The target is a putative ABC transport system ATP-binding protein from Microbacteriaceae.

Target sequence: MFQQFFLNPNASVLENVVLPLKIAGVGARERKARGIAVLAQLELDDKARNKAIDLSGGQKQRVVIARALVNNPKVIFADEPTGNLDSATGRLVEDMLFTLNKEHGITLVIVTHDTELAARCDRQMFIRDGREVRSLDNQGAAA

Starting binder sequence: GGRGYIFALKPPPDKPDEEGLDILIKAFSALEKLFKDDEELLSVIRALRASTISSAKDPKEKKRAEELSERAAKEDLSDFQFEFISRV

Predicted complex (target, then binder):
């Protein structure tokens, strides 16, 4: 099932991650186990009891990724997934996404203005004003 | 707005090309239904789906992808599992 929702800043990390399972009626013991497992994949299981508001931006982004993973998706559609992160933190989150692609067989569809991130993928389509264009390398296109 | 964007596609490296094609077609069809009220994004999603079908390696696979796309447009895709994430 497809779902989009924000982090609840006053709920724990684990509560945020397992929300899709709770909605689907998965029992508390199973959803905790699955939530901890996906958090461990994102190296964030030690923060499971923390409130989401207390996390760094990079940690919050990893919680969002973990929540998406908990339903075992075939595709992750990622809209500027590191757009609010510094370059070093953004790279770590990017590396985690590409690990999911390689090791868990997840197709990534990434929307970004970052040409270096886009170049890590297999195909790129450049879009301006709702249309495909040949390139965005004109200075006005890069914003 | 007027700012350009890049849609970057990364199918899993260890799956057959046709499986990756099918997954993308279904994903874009489901997104089209979700974003029916956003004409700019809808136009991009349709272009992505068309580009994906055109990337098929031979005419038989392209025809199969076209048939899948037609069926997916009519199908209830509520059980197709994809997730949306955005910057926090």
């Amino acid at each position: 099932m497809f779902q989009q929702f924000f982090l609840n800043p006053n709920a724990s990390v684990l509560e945020n991650v397992v929300l899709p399972l709770k909605i689907a009626g998965v029992g508390a013991r199973e959803r905790k186990a699955r939530g901890i497992a996906v958090l461990a994949q994102l190296e964030l299981d030690d923060k499971a009891r923390n409130k989401a508001i207390d996390l760094s931006g990079g940690q919050k982004q990893r919680v969002v990724i973990a929540r998406a993973l908990v339903n075992n998706p075939k595709v992750i559609f990622a809209d500027e997934p590191t757009g609010n992160l510094d370059s070093a933190t953004g790279r770590l989150v990017e590396d985690m996404l590409f690990t999911l692609n390689k090791e868990h067989g997840i197709t990534l569809v990434i929307v970004t203005h970052d040409t270096e991130l886009a170049a890590r993928c297999d195909r790129q389509m450049f879009i301006r004003d709702g249309r495909e264009v040949r390139s965005l390398d004109n200075q006005g296109a890069a914003a | 707005g007027g700012r350009g964007y890049i849609f970057a596609l990364k199918p899993p490296p260890d799956k057959p090309d046709e499986e990756g094609l099918d997954i993308l077609i279904k994903a874009f069809s489901a997104l089209e239904k979700l974003f029916k009220d956003d004409e700019e994004l809808l136009s991009v999603i349709r272009a992505l789906r068309a580009s994906t079908i055109s990337s098929a390696k031979d005419p038989k696979e392209k025809k199969r992808a076209e048939e899948l796309s037609e069926r997916a447009a009519k199908e209830d895709l509520s059980d197709f599992q994809f997730e949306f994430i955005s910057r926090v």

All structures here are models, and computation rather than experiment decides whether a mutation strengthens binding, weakens it or leaves it unchanged.

## Variant 1: A8L

What does A8L, in the binder's first strand, do to the starting design, our initial parent sequence? It is predicted to impair binding severely. Alanine rests against target A118 and C121. Leucine also reaches target I110, T112, L117 and Q124, but binder S43 and V44 lose touch with target G130. The site probably has too little room, so the added contacts may reflect crowding.

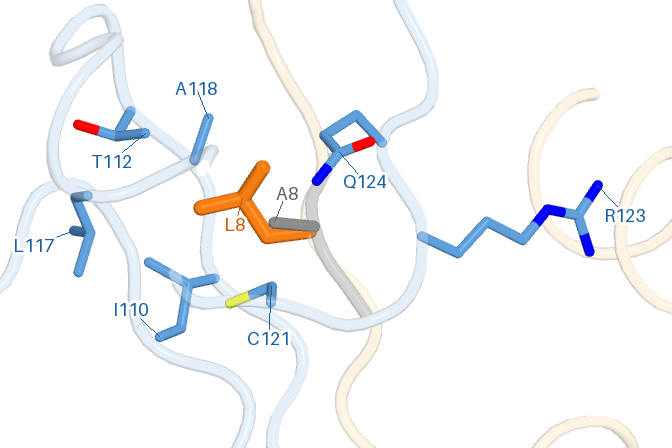
A8L beside target I110, T112, A118 and C121, with the old side chain in gray, the new one in orange and target residues in blue. Here and below, any dashes link polar atoms that lie close in one sampled model; the text counts only contacts that most of the models share.

## Variant 2: L9A

How does L9A fare, one position along the strand? It ranks far worse than the parent sequence. The backbone hydrogen bonds to target D122 and R123 survive, but alanine cannot reproduce leucine's packing against target V109 and R123. Strand pairing alone appears insufficient without a side chain to fill this space.

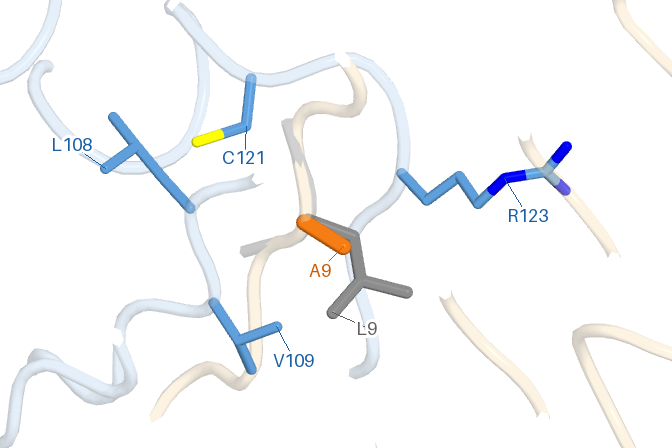
L9A with target V109 and R123.

## Variant 3: F80Y

What follows from F80Y, in the loop before the binder's second strand? The mutation is predicted to be damaging. Phenylalanine lies against target V75, whereas tyrosine only grazes it, and binder L24 and F84 lose their contacts with target T107 and F2. The added hydroxyl may displace the ring from a nonpolar resting place.

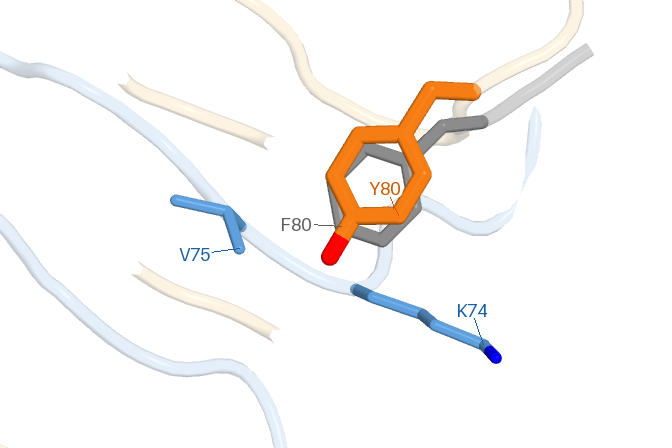
F80Y near target K74 and V75.

## Variant 4: I23S

Does I23S, in the binder's first helix, make a difference? It ranks worse. Isoleucine only brushes target V75 and T107, and serine still brushes V75, so direct contacts explain little. A small polar residue may give poorer support to the helix and its hydrophobic neighbors.

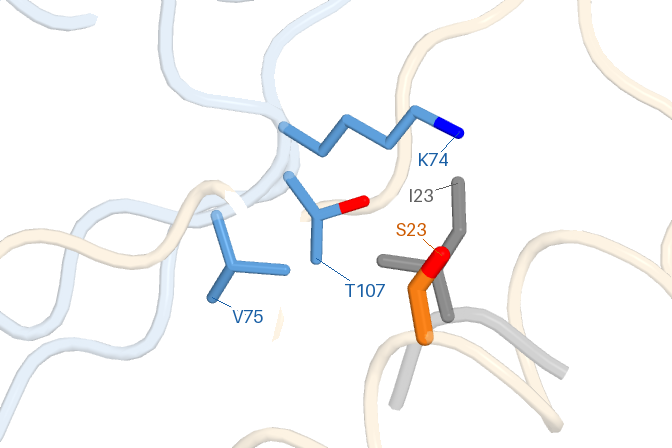
I23S with target V75 and T107.

## Variant 5: Q81E

What is the effect of Q81E, which puts a negative charge on the binder's second strand? It is predicted to impair binding. Glutamate keeps glutamine's backbone hydrogen bond to target K74 and adds a salt bridge to it, packing with target P73 and backbone pairing with target V75. Elsewhere, binder L9, P13 and F84 lose contact with target V109, N101 and F2, respectively. The local gains do not explain the result, and they show that a new salt bridge is no guarantee of a better design.

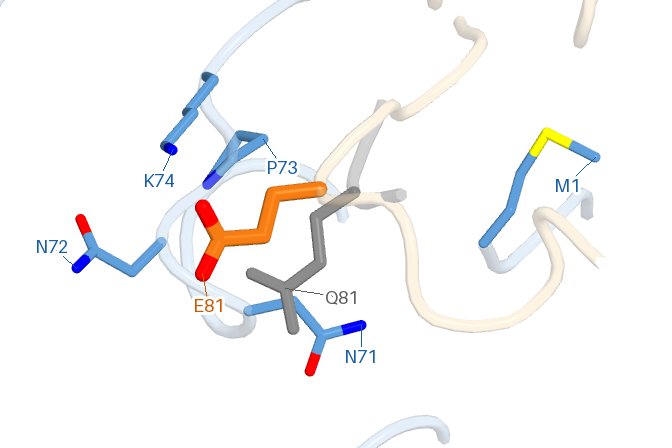
Q81E alongside target P73 and K74.

## Variant 6: E83K

How does the charge reversal E83K, on the same strand, compare with the parent sequence? It ranks worse. Lysine retains the packing on target A68 and P73 and the backbone pairing with target V75 and F77, but lacks glutamate's hydrogen bond to target N71. That loss need not be the cause, since a long, positively charged side chain may simply suit the site poorly.

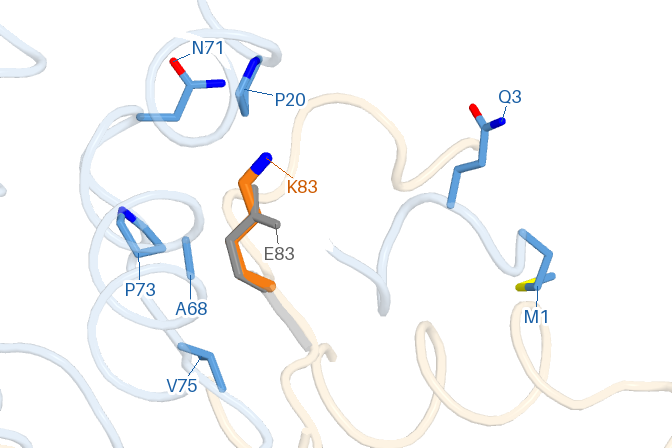
E83K among target A68, N71, P73 and V75.

## Variant 7: P11G

What happens with P11G, just past the binder's first strand? The model predicts it to be damaging. Glycine keeps the backbone hydrogen bond to target N101 and adds one to target D122, but proline's packing on D122 disappears, as does that of binder P12 on target T107. The loop plausibly benefits from proline's rigidity.

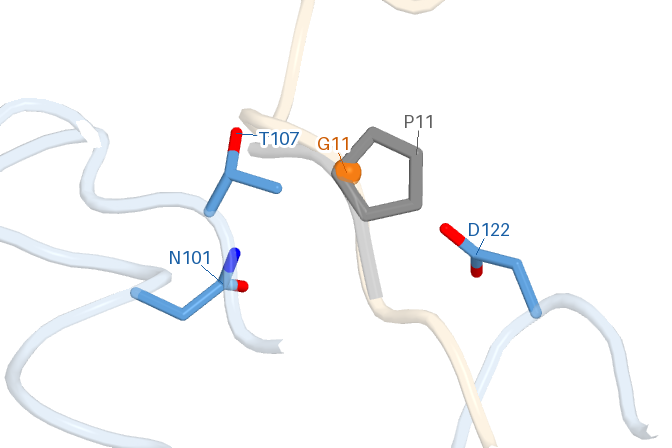
P11G with target N101, T107 and D122.

## Variant 8: A8P

How does the binder's first strand respond to A8P? This variant ranks far worse. Proline keeps alanine's contacts and adds packing on target I110 and T112, while binder P13 comes away from target N101 and K102. Proline has no backbone NH and tends to distort strands. Together with A8L, this suggests that the position needs a small residue suited to regular strand geometry.

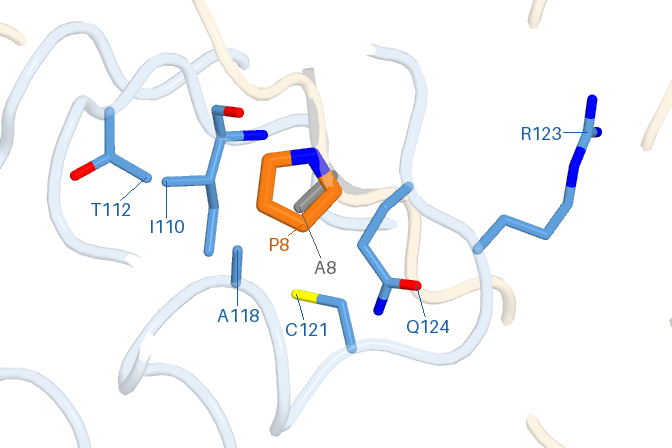
A8P beside target I110, T112, A118 and C121.

## Variant 9: Q81R

What about Q81R, a positive charge on the binder's second strand? It is predicted to impair binding. Arginine preserves the pairing with target K74, extends it to target V75, and both touches target N72 and hydrogen-bonds to its backbone. Again the contacts do not explain the decline. Since both charges fare worse, neutral glutamine may be the better fit here.

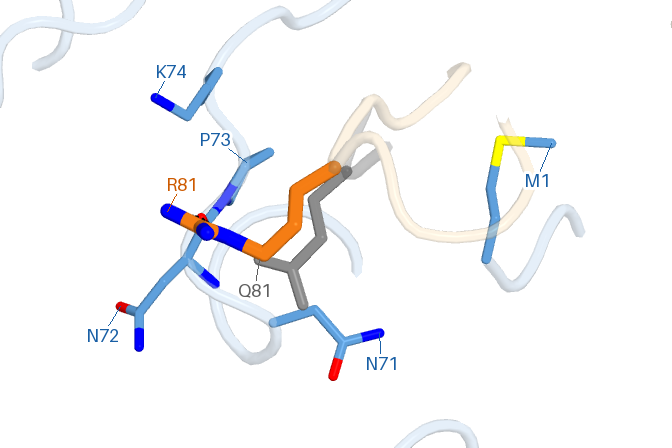
Q81R near target N72, P73 and K74.

## Variant 10: P13R

Where does P13R, in the loop after the binder's first strand, leave the design? It ranks worse. Proline sits against target N101 and K102, whereas arginine finds no lasting partner. Lost packing and a looser loop are likely causes, perhaps along with repulsion from K102.

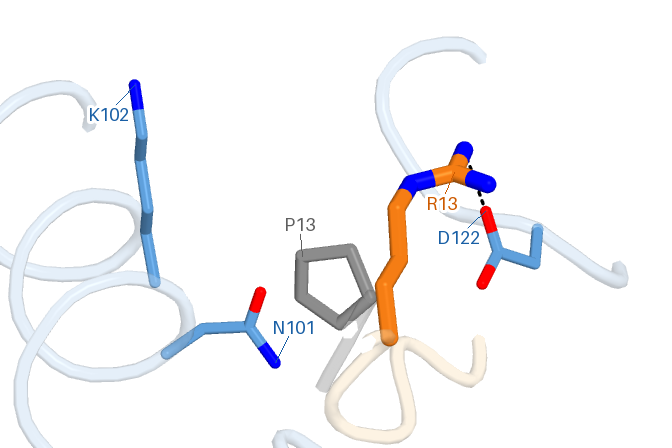
P13R with target N101 and K102.

## Variant 11: L34A

What comes of shortening a side chain in the binder's first helix with L34A? The mutation is predicted to be tolerated, but with no clear gain it is not kept. Leucine's contact with target F2 vanishes, while binder Y5 and F7 pick up target M1. The lost contact may be dispensable, or offset by the new ones.

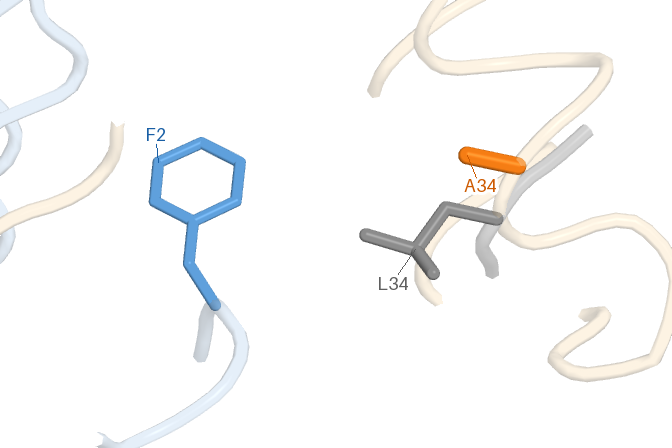
L34A near target F2.

## Variant 12: F35Y

How does F35Y, at the next helix position, turn out? It is predicted to improve binding, and this variant becomes the parent sequence. Phenylalanine has no stable contact with the target, but tyrosine lies against target F2 and hydrogen-bonds to the backbone of target Q3. Binder Y5 and F7 also gain target M1. The hydroxyl probably helps anchor the target's N-terminal segment, finding the kind of polar partner that it lacked in F80Y.

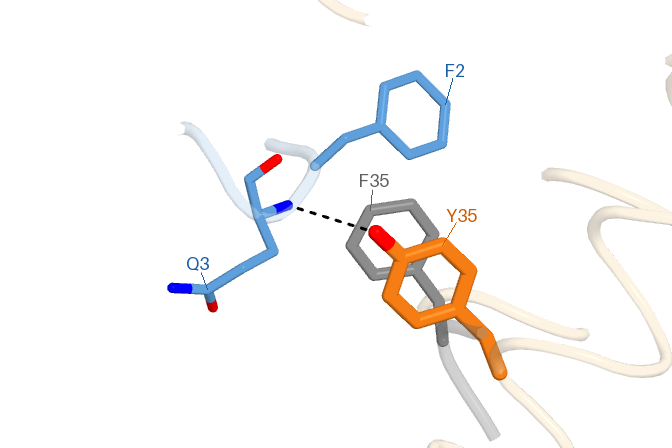
F35Y with target F2 and Q3.

## Variant 13: F7M

What does F7M do in the binder's first strand? It ranks worse than the new parent sequence. Phenylalanine spans target M1, F2, V111, M125 and I127. Methionine keeps the backbone pairing with M125 but packs only against V111. A broad ring seems to fill this hydrophobic patch better than a slim, flexible chain.

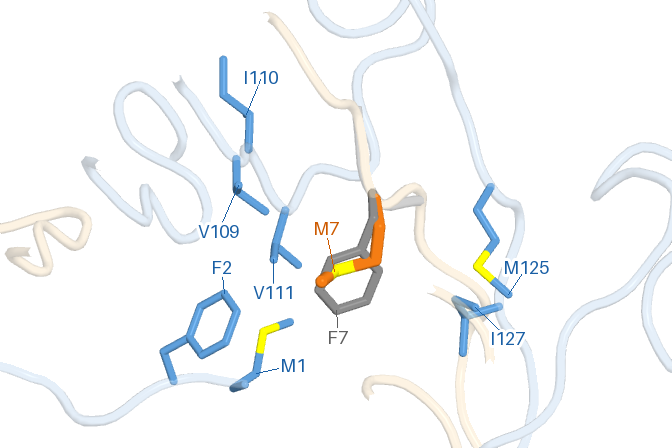
F7M among target M1, F2, V111, M125 and I127.

## Variant 14: E83T

What is the outcome of E83T, which removes a charge from the binder's second strand? It ranks about level with the parent sequence and is not adopted. Threonine keeps the backbone pairing and the packing on target A68 and P73, and adds target I76. Glutamate's hydrogen bond to target N71 is already absent in this parent's model. A negative charge thus looks unnecessary, and the E83K result more likely reflects lysine's own charge or shape.

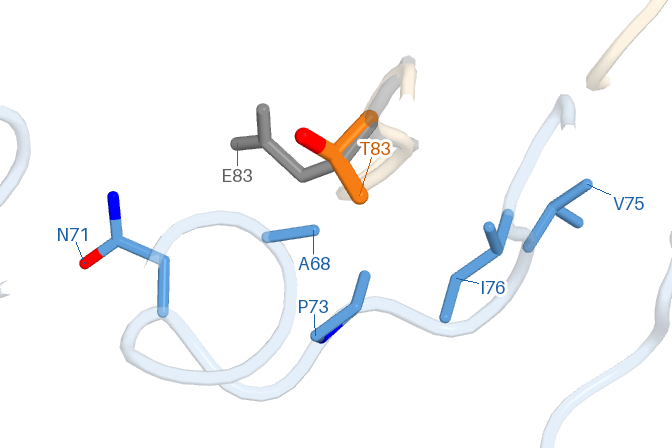
E83T with target A68, P73 and I76.

## Variant 15: R87M

Does R87M, near the binder's C-terminus, change the prediction? It is predicted to be tolerated, and the parent sequence stays. Like arginine, methionine pairs with the backbone of target D79 and lies along target E80, G83 and N84. Despite the nearby acids, the backbone and long aliphatic stem apparently matter more than the charge.

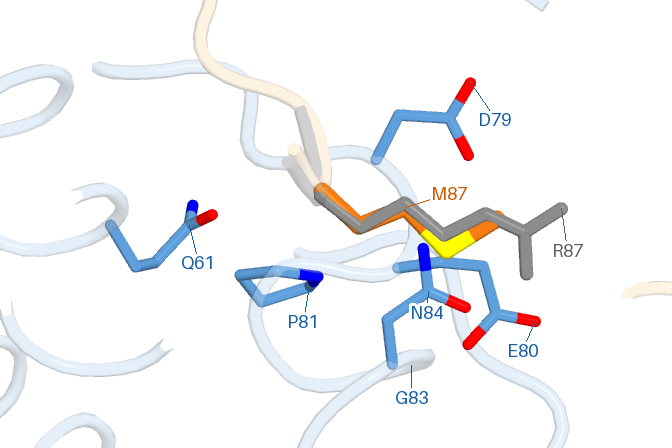
R87M alongside target D79, E80, G83 and N84.

## Variant 16: Y5F

What results when Y5F removes a hydroxyl from the binder's first strand? Predicted binding is essentially unchanged, so Y5 is retained. Either ring packs against target M1 and V111, and the backbone pairs with target I127 in both cases. The hydroxyl appears to contribute little.

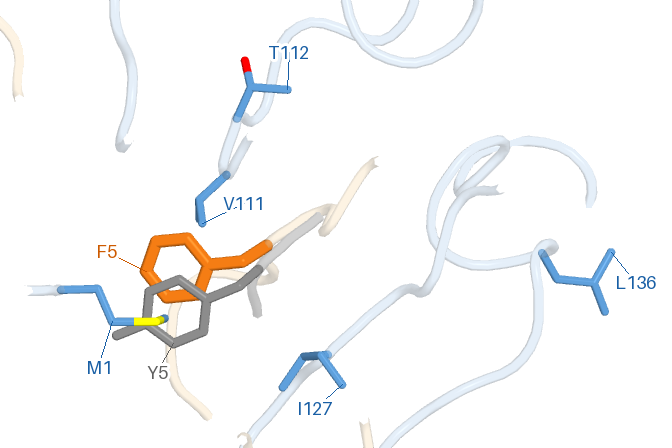
Y5F with target M1, V111 and I127.

## Variant 17: L41V

How does L41V fare in the binder's second helix? It ranks about the same and is not carried forward. Leucine contacts target M1 and F2, which the shorter valine hardly reaches, but binder V44 now meets M1. As with L34A, neighbors may compensate for a smaller side chain beside the target's N-terminus.

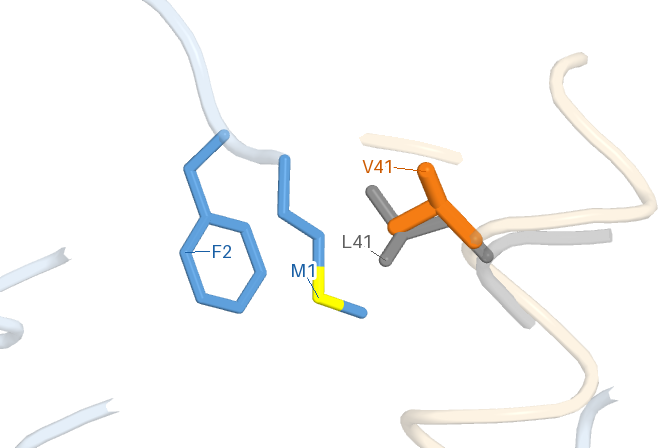
L41V near target M1 and F2.

## Variant 18: F28M

What is the consequence of F28M, in the binder's first helix? It is predicted to be severely damaging. Both side chains touch target F77, though binder Y35 loses target F2 in the variant. These changes do not readily explain so large a drop. The ring may provide aromatic packing with F77, or support for the binder's core, that methionine cannot match.

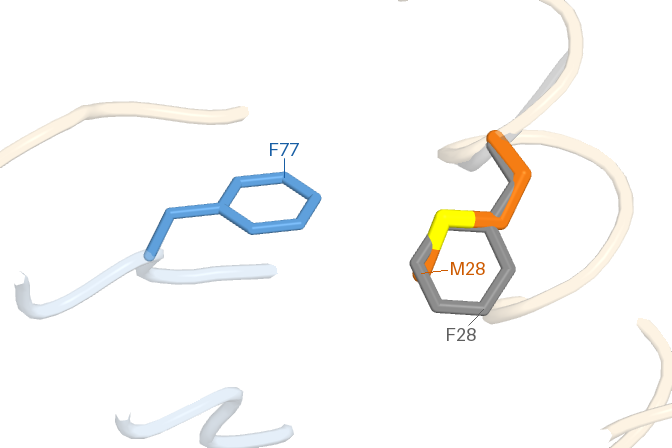
F28M beside target F77.

## Variant 19: I6R

What does I6R bring to the binder's first strand? It is predicted to be advantageous and is kept. Isoleucine touches target H113, F126 and L136. Arginine retains F126 and the backbone pairing with target T112, trades the other contacts for packing on T112 and target A118, and hydrogen-bonds to target Q124. Its long stem and polar tip probably suit this partly polar surface.

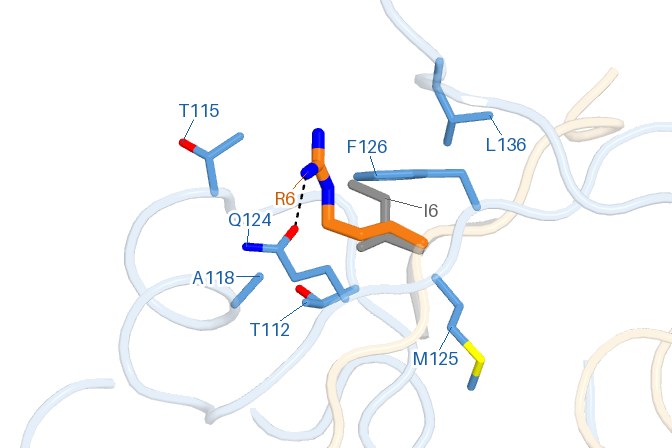
I6R with target T112, A118, Q124 and F126.

## The resulting design

The best design carries I6R/F35Y and ranks far better than the starting design, with a confidently predicted interface.

Final binder sequence: GGRGYRFALKPPPDKPDEEGLDILIKAFSALEKLYKDDEELLSVIRALRASTISSAKDPKEKKRAEELSERAAKEDLSDFQFEFISRV

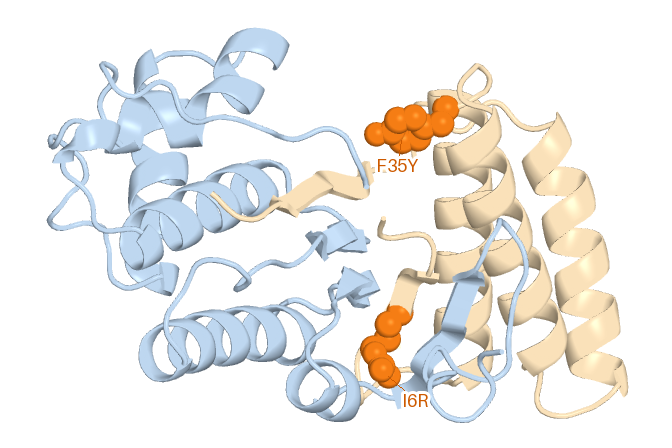
The whole final complex, with the target in pale blue, the binder in pale orange and the side chains changed from the start as orange spheres.

## What this target wants

The predictions favor a binder whose strands pair with the target's backbone. Binder residues 5–10 run between target L108–T112 and D122–I127, while residues 81–87 follow target K74–D79.

On the first strand, they favor arginine at binder position 6, reaching target Q124, and an aromatic ring at 7 over target V111 and I127. Position 8 does best with a small alanine against target A118 and C121, and position 9 with leucine's bulk against target V109. Beyond the strand, the preferred residues are prolines at 11 and 13, phenylalanine at 28 against target F77, tyrosine at 35 for target F2 and Q3, and phenylalanine at 80 against target V75. Binder positions 5, 34, 41, 83 and 87 each accept at least one substitution with little predicted change.

The models disfavor leucine or proline at binder position 8, alanine at 9, methionine at 7 or 28, serine at 23, tyrosine at 80, either charge at 81, lysine at 83, and loss of the prolines at 11 and 13. They reward polar groups that find a partner while preserving the surrounding packing, though extra contacts alone do not ensure better predicted binding.